# Redesigning a minibinder for an FeS cluster biogenesis protein

The target is an FeS cluster biogenesis domain-containing protein from Alphaproteobacteria.

Target sequence: MNASTVTLSPSAAARISAIAERQAKPAILRLSVEGGGCSGFQYKFDLADAPETDDIVTETDGVRLVIDPVSIDLLGGAVVEYVESLGGSAFRVSNPNAASGCGCGASFSV

Starting design, a 68-residue minibinder: LFYEFERLVMRGEVERAKRFFIRNFDRSADEVFLEFSAFAQNHEGNPRLRRNAEEMLRFMDAYLAARQ

The two are predicted to dock like this:
């Protein structure tokens, strides 16, 4: 098993593919982690034009997920999902490395 | 522009945030929705911000669906 990789779920891939088509852009999702919040890190999503040279690249259903080498250390084993609920939908990172958050709720810690 | 949008949601000015979204992000609505999804998750532990973000996500989801 490779717990150091990040996976894009089929539901998230389908949604990114639709977005990329509407925007006339490549179907490439960038997930990164930035320092911030009171105790840890914050997720960031972006549409990328291309992978960077040192990016970790994974692919689901023709959609690429790219992660920079620094961020991958914090995201190993995580899954990017597209969650549908009553009244709304959102992209979400399911990160097994995230312990409890801080009291402010703005970040995760490892 | 996205920073200003986030500030409106954080302040609880959700109706202003909805109008700001329509006025400023029409062609980039899909990308703003993607970026805002991360913002919403990053603040999910704050009950007030969570409620504000969820309302905004529902609005954006309906907006994007209506445009298709």
């Amino acid at each position: 098993m490779n717990a150091s990789t990040v996976t894009l779920s089929p539901s998230a891939a389908a949604r990114i593919s639709a977005i990329a088509e509407r925007q006339a852009k490549p179907a490439i999702l960038r997930l990164s982690v930035e320092g911030g919040g009171c105790s840890g890190f914050q997720y960031k999503f972006d549409l990328a034009d291309a992978p960077e040279t040192d990016d970790i690249v994974t692919e689901t259903d023709g959609v690429r997920l790219v992660i920079d080498p620094v961020s991958i250390d914090l995201l190993g084993g995580a899954v990017v999902e597209y969650v549908e609920s009553l009244g709304g939908s959102a992209f979400r990172v399911s990160n097994p490395n995230a312990a409890s958050g801080c009291g402010c709720g703005a970040s995760f810690s490892v | 522009l996205f920073y200003e949008f986030e500030r409106l949601v954080m302040r609880g000015e959700v109706e202003r945030a909805k109008r700001f979204f329509i006025r400023n992000f029409d062609r980039s609505a899909d990308e703003v929705f993607l970026e805002f999804s991360a913002f919403a998750q990053n603040h999910e532990g704050n009950p007030r911000l969570r409620r504000n973000a969820e309302e905004m996500l529902r609005f954006m989801d309906a907006y994007l669906a209506a445009r298709q």

All structures and outcomes here are computed predictions, untested by experiment.

## The site

The binder lays its third helix across several target strands. Binder L34 sits among the target's hydrophobic I16, L29, F45, L47 and F91, while binder A38 lies against target Y43, K44 and F45. Binder S37, Q41 and N42 hydrogen bond to the target backbone at F91, V93 and Y43, respectively.

Charges surround this patch. Binder D30, E31 and E44 form salt bridges with target R22, K25 and R92, in that order, and binder E35 sits near target D46.

Each trial changes the current lead, meaning the best design so far.

## Trial 1: D30E/G45R

Against the target, D30E/G45R makes for a better predicted binder. Binder D30 already pairs with target R22, and glutamate, one carbon longer, reaches R15 as well. In a binder loop, R45 rests against target G105, which the glycine only grazed. The added salt bridge is a plausible cause, but neither change is tested alone. Both carry forward.

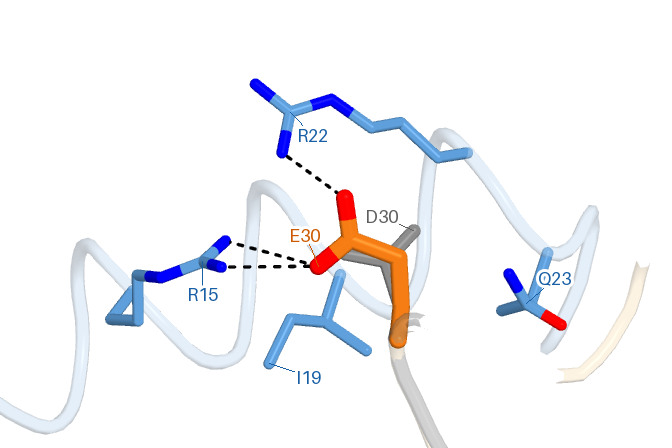
D30E beside target R15, I19, R22 and Q23, with the old side chain gray, the new one orange and target residues blue. These views use one predicted model apiece and draw its polar contacts as dashes; the description keeps to bonds found in a majority of the models.

## Trial 2: E30Q/R45S

From what the model says, E30Q/R45S likely has little effect on binding. Binder Q30 trades the salt bridges for a hydrogen bond to target R15, and S45 only skims target G105 and A106. Charge at position 30 therefore seems dispensable. The current lead stays.

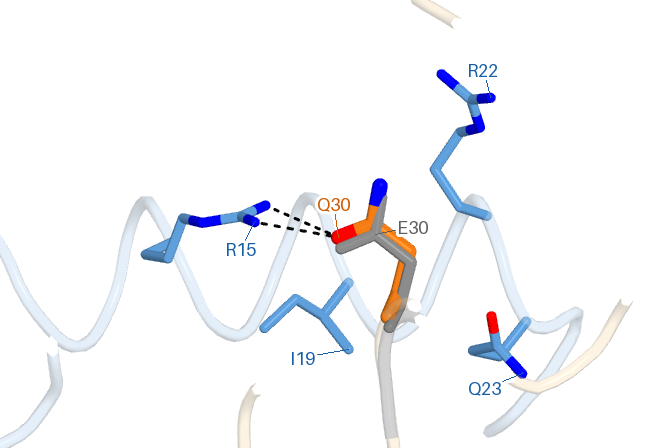
E30Q with target R15, I19, R22 and Q23.

## Trial 3: R27K/N46Q

Engineered into the current lead, R27K/N46Q preserves predicted binding. Binder residue 27 hydrogen bonds to target Q23 through its backbone, which lysine supplies just as arginine does. Binder Q46 gives up the asparagine's contact with target G105 at no apparent cost. With nothing gained, the pair is dropped.

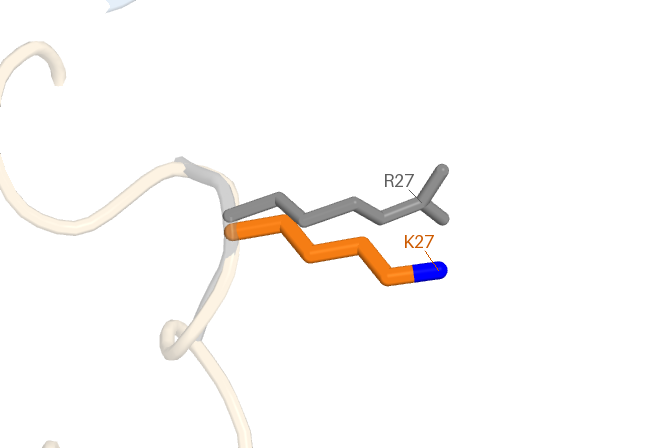
R27K, with no target residue near enough to draw.

## Trial 4: L34Y/L57T

Think of L34Y/L57T as a large downgrade to predicted binding. The binder can no longer be placed reliably, so only the old contacts offer clues. Binder L34 occupies the hydrophobic patch, where a bulkier ring with a polar hydroxyl may not fit. Binder L57, on the fourth helix, touches target A90, which threonine might not reach. Either change could be responsible, and neither is kept.

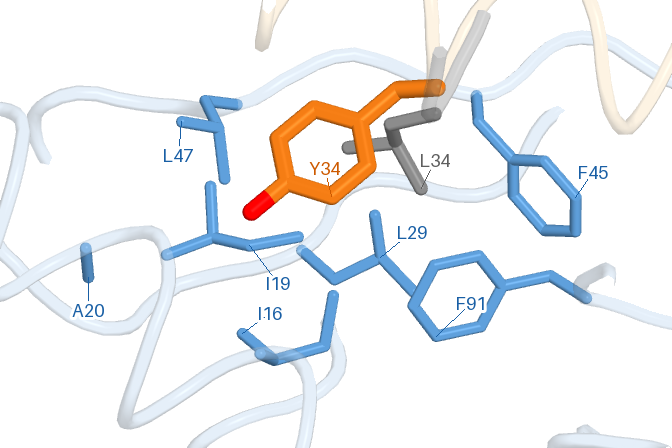
L34Y among target I16, I19, A20, L29, F45, L47 and F91.

## Trial 5: E31R/N46D

E31R/N46D makes for an essentially unchanged binder in the prediction. Reversing the charge at binder position 31 swaps a salt bridge with target K25 for one with target D46. With partners of both signs nearby, either charge seems workable. The binder's new aspartate at 46 has no lasting target contact, and the current lead stands.

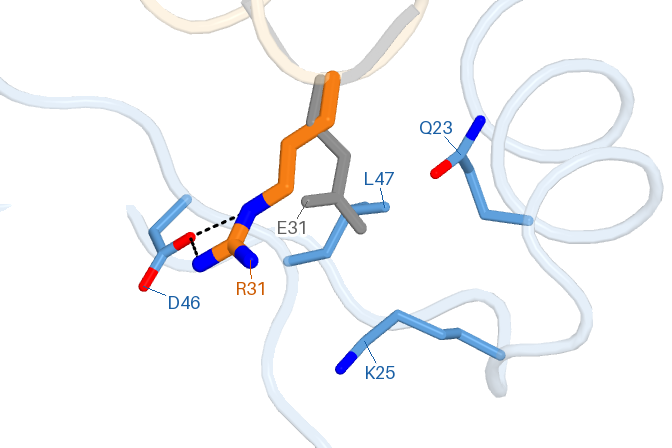
E31R with target Q23, K25, D46 and L47.

## Trial 6: E35K/A38G

According to the model, E35K/A38G likely leaves binding where it is. Binder K35 turns a like-charge pairing with target D46 into a salt bridge. Meanwhile, removing the methyl group of binder A38 loses most of its contact with target Y43, K44 and F45. A gain and a loss may be cancelling, or both may be small. Neither change carries forward.

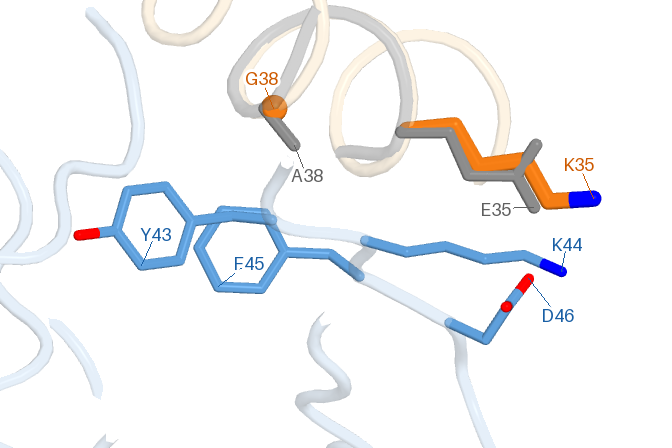
A38G and E35K with target Y43, K44, F45 and D46.

## Trial 7: V9I/R45H

Built into the current lead, V9I/R45H maintains modelled binding. Binder position 9, on the first helix, has no consistent target contact with either side chain. Binder H45 simply shifts the loop's contact from target G105 to A106. The current lead is retained.

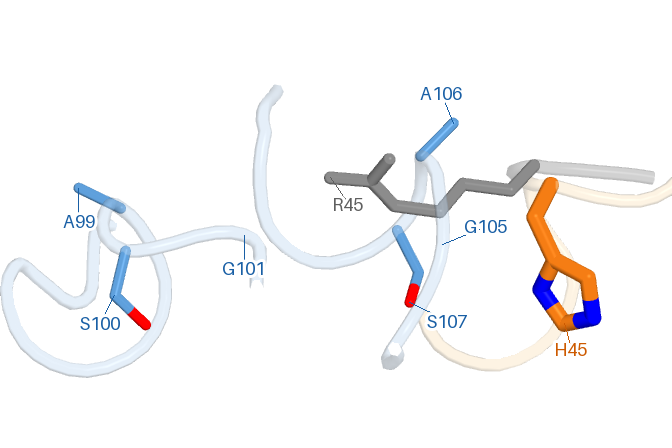
R45H near target A99, S100, G101, G105, A106 and S107.

## Trial 8: A38H/Q41I

Consider A38H/Q41I a severe setback for computed binding, leaving no trustworthy bound structure. Histidine may be too large for the spot where binder A38 meets the target strand. Isoleucine lacks the amide that lets binder Q41 hydrogen bond to the backbone of target V93. The two effects cannot be separated, and the pair is discarded.

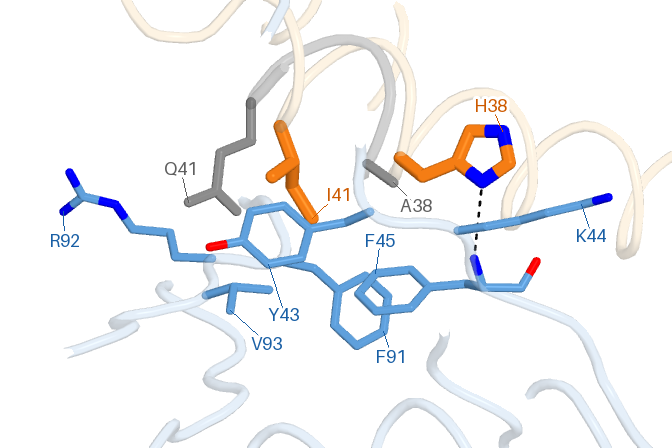
Q41I and A38H with target Y43, K44, F45, F91, R92 and V93.

## Trial 9: Q41Y/H43L

Against this target, Q41Y/H43L makes for a far worse predicted binder, whose placement is uncertain. Binder H43 only brushes the target, whereas Q41 nestles among target Y43, R92 and V93. That makes replacing the glutamine with a bulky ring the likelier problem, though it is not proven. Both changes are dropped.

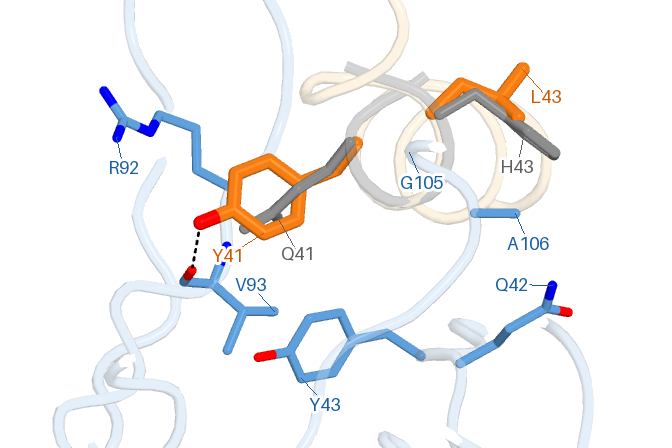
Q41Y and H43L with target Q42, Y43, R92, V93, G105 and A106.

## Trial 10: E30Q/R45H

The model suggests that E30Q/R45H has no real effect on binding. Binder Q30 again hydrogen bonds to target R15 and lies along I19, R22 and Q23. This time binder H45 holds no stable contact, suggesting that this loop position contributes little. The current lead stays.

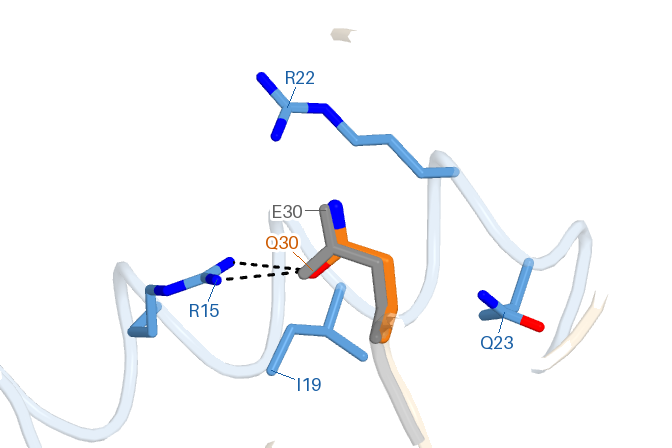
E30Q alongside target R15, I19, R22 and Q23.

## Trial 11: A38P/Q41N

Introduced into the current lead, A38P/Q41N loosens predicted binding. The shorter binder N41 keeps the hydrogen bond to target V93 but no longer nestles against R92 and V93. Binder P38 still meets target Y43 and F45, but loses K44.

Proline tends to distort helices, which might explain why binder S37 and L57 also lose target A90, and binder R27 its bond to target Q23. The pair is set aside.

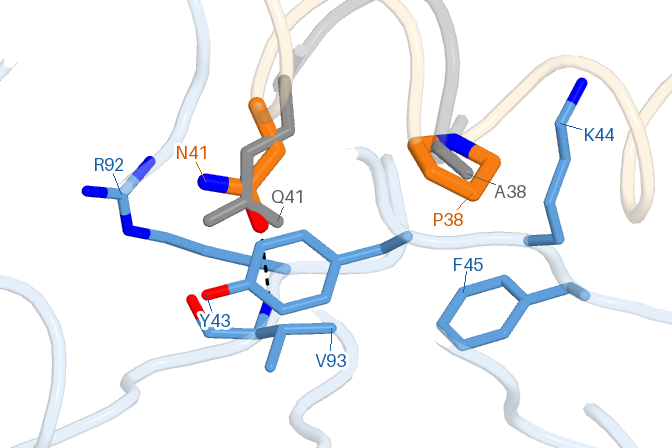
Q41N and A38P with target Y43, K44, F45, R92 and V93.

## Trial 12: E35Y/A38L

Think of E35Y/A38L as a downgrade to expected binding. The contacts do not readily explain it: binder L38 retains the alanine's partners, Y35 gains target F45, and elsewhere only binder E31's packing against target K25 is lost. Extra bulk may keep the helix from seating comfortably. Neither change is kept.

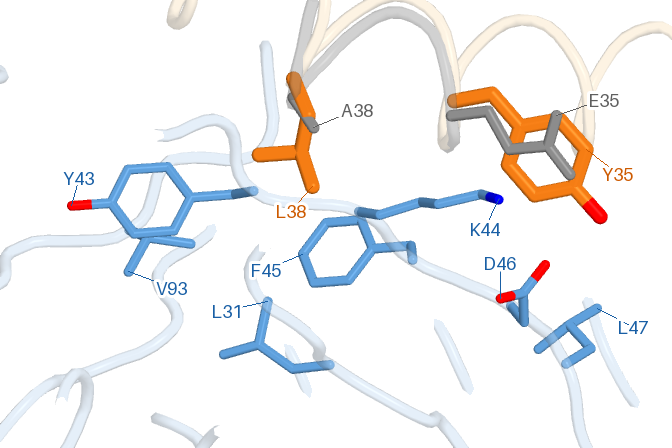
A38L and E35Y with target L31, Y43, K44, F45, D46, L47 and V93.

## Trial 13: N42L/R45Q

N42L/R45Q makes for a worse binder in the model. Binder L42 touches target Q42 and A106, but the asparagine's hydrogen bond to the target Y43 backbone is gone, as is a main-chain bond with target S107. Binder Q45 disengages, and R27, E31 and A38 also lose contacts.

Since other trials tolerate replacing R45, losing the asparagine is the more probable cause. The current lead stands.

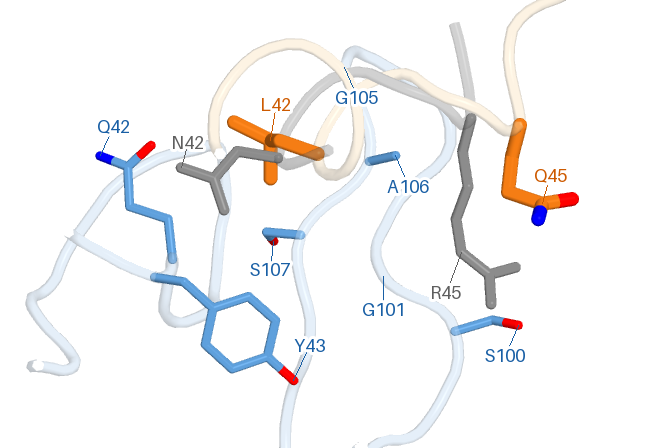
N42L and R45Q with target Q42, Y43, S100, G101, G105, A106 and S107.

## Trial 14: S37Q/A38E

From what the model says, S37Q/A38E likely diminishes binding sharply, and no dependable complex emerges. Binder S37 and A38 are small residues lying against target F45, with the serine also bonded to the target F91 backbone. Longer side chains could crowd this seam, and glutamate would bring a charge into a largely aromatic setting. Both changes are rejected.

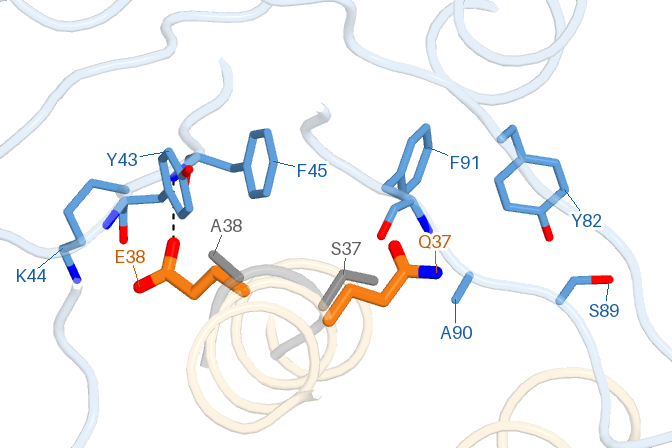
S37Q and A38E with target Y43, K44, F45, Y82, S89, A90 and F91.

## Trial 15: L34F/E35R

Engineered into the current lead, L34F/E35R greatly weakens predicted binding. Binder F34 stays on the hydrophobic patch but loses target I16, hinting that shape matters as well as hydrophobicity. Binder R35 ends up beside the positive target K44 instead of pairing with D46. Further along, binder E30 loses its salt bridge to target R15. Either change may contribute, and neither carries forward.

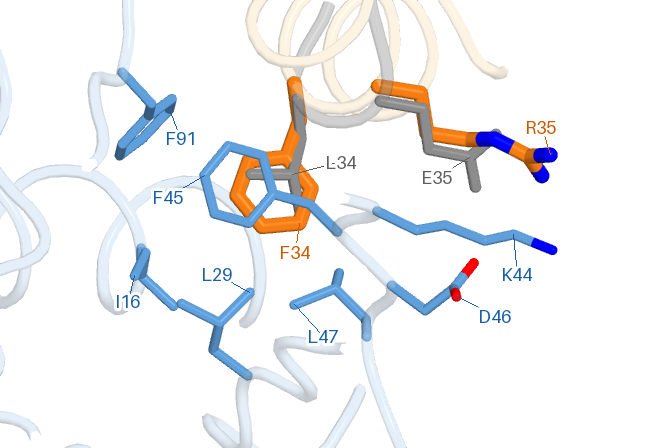
L34F and E35R with target I16, L29, K44, F45, D46, L47 and F91.

## Trial 16: E35Q/L64F

Consider E35Q/L64F an upgrade to modelled binding. Binder Q35 hydrogen bonds to target D46, where glutamate had set one negative charge beside another. A neutral amide plausibly suits a position within reach of both target D46 and K44.

On the fourth helix, binder F64 only grazes target R15, as the leucine did, but nearby binder D61 gains a hydrogen bond to target S89. Binder F33 also picks up target A90. The credit cannot be divided, and both changes join the current lead.

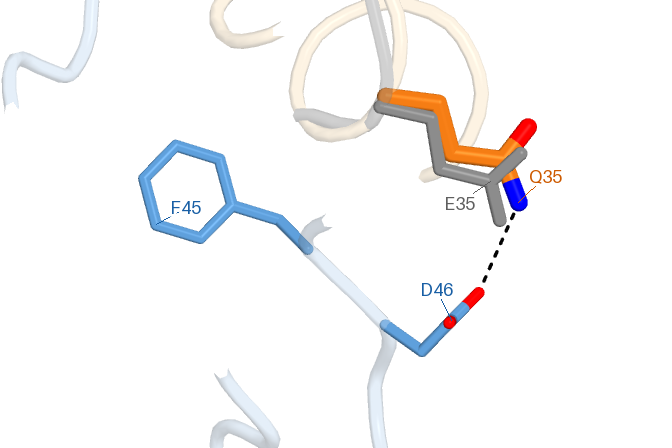
E35Q with target F45 and D46.

## Trial 17: L1G/S28Y

Against the target, L1G/S28Y makes for a better predicted binder. The contacts offer no explanation. Binder position 1 has no persistent target contact before or after, position 28 still only brushes target Q23, and binder E31 loses touch with that same residue. Both changes carry forward.

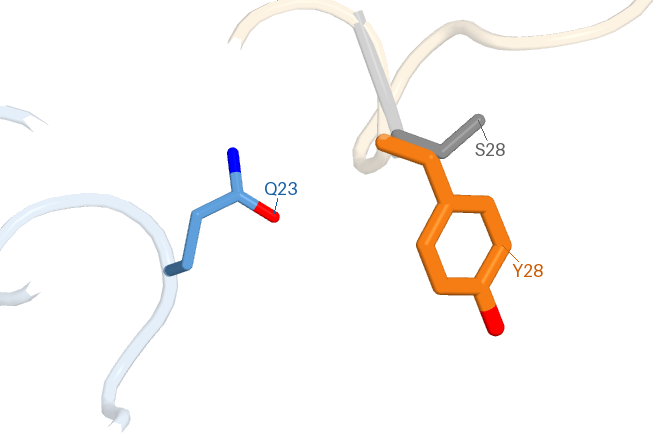
S28Y near target Q23.

## Trial 18: E30T/E31R

By the model's account, E30T/E31R likely makes little difference to binding. Binder T30 forfeits the salt bridges but stays against target I19 and hydrogen bonds to Q23. Binder R31 pairs with target D46 while sitting near the like-charged K25. This edge again appears adaptable, and the current lead stays.

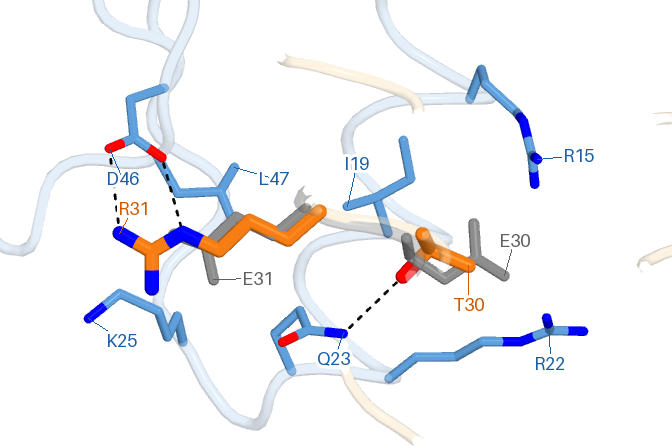
E30T and E31R with target R15, I19, R22, Q23, K25, D46 and L47.

## Trial 19: R27I/R45L

Placed in the current lead, R27I/R45L preserves computed binding. Even hydrophobic isoleucine keeps the backbone hydrogen bond from binder position 27 to target Q23. Binder R45, which by now rests on target S100, gives way to a leucine that just skims G101. The pair is not adopted.

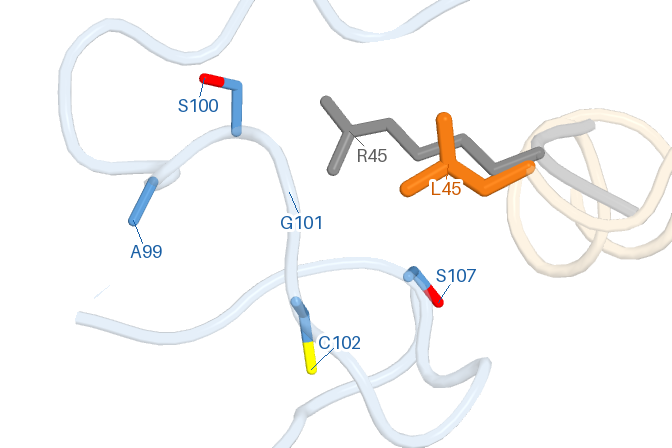
R45L near target A99, S100, G101, C102 and S107.

## The final design

The best design comes from trial 17 and is predicted to bind far better than the start. It combines D30E/G45R, E35Q/L64F and L1G/S28Y, and its interface is modelled with confidence.

Final sequence: GFYEFERLVMRGEVERAKRFFIRNFDRYAEEVFLQFSAFAQNHERNPRLRRNAEEMLRFMDAYFAARQ

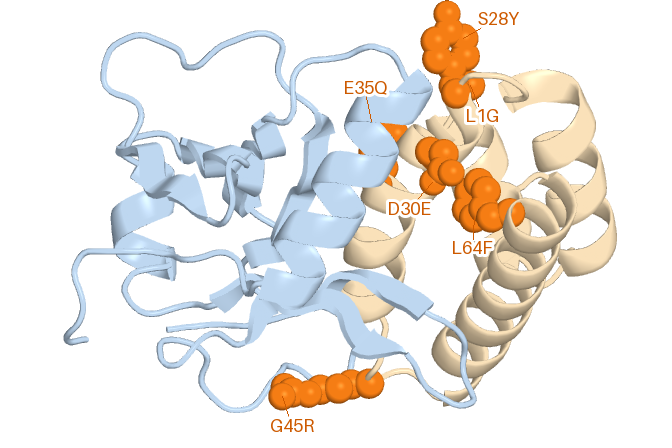
The final complex, with the target pale blue, the binder pale orange and side chains that differ from the start as orange spheres.

## What this target wants

The predictions favor a helix fitted closely to the target's strands, with binder positions 34, 37, 38, 41 and 42 carrying the interface. Because every trial pairs two changes, each preference is an inference.

They favor leucine at 34 for the hydrophobic patch, and small residues at 37 and 38, here serine and alanine. Along with S37, glutamine at 41 and asparagine at 42 supply hydrogen bonds to the target backbone. Binder F33 adds aromatic contact and E44 a salt bridge to target R92, though neither is varied.

Around that core, the favored design has glutamine at 35, facing target D46, and glutamate at 30, facing target R15 and R22. Other polar residues are tolerated at 30, either charge at 31, and varied side chains at 27 and 45.

The predictions argue against aromatic rings at 34, added bulk at 37 or 38, proline at 38, and replacing Q41 or N42. Every predicted improvement leaves those core residues intact.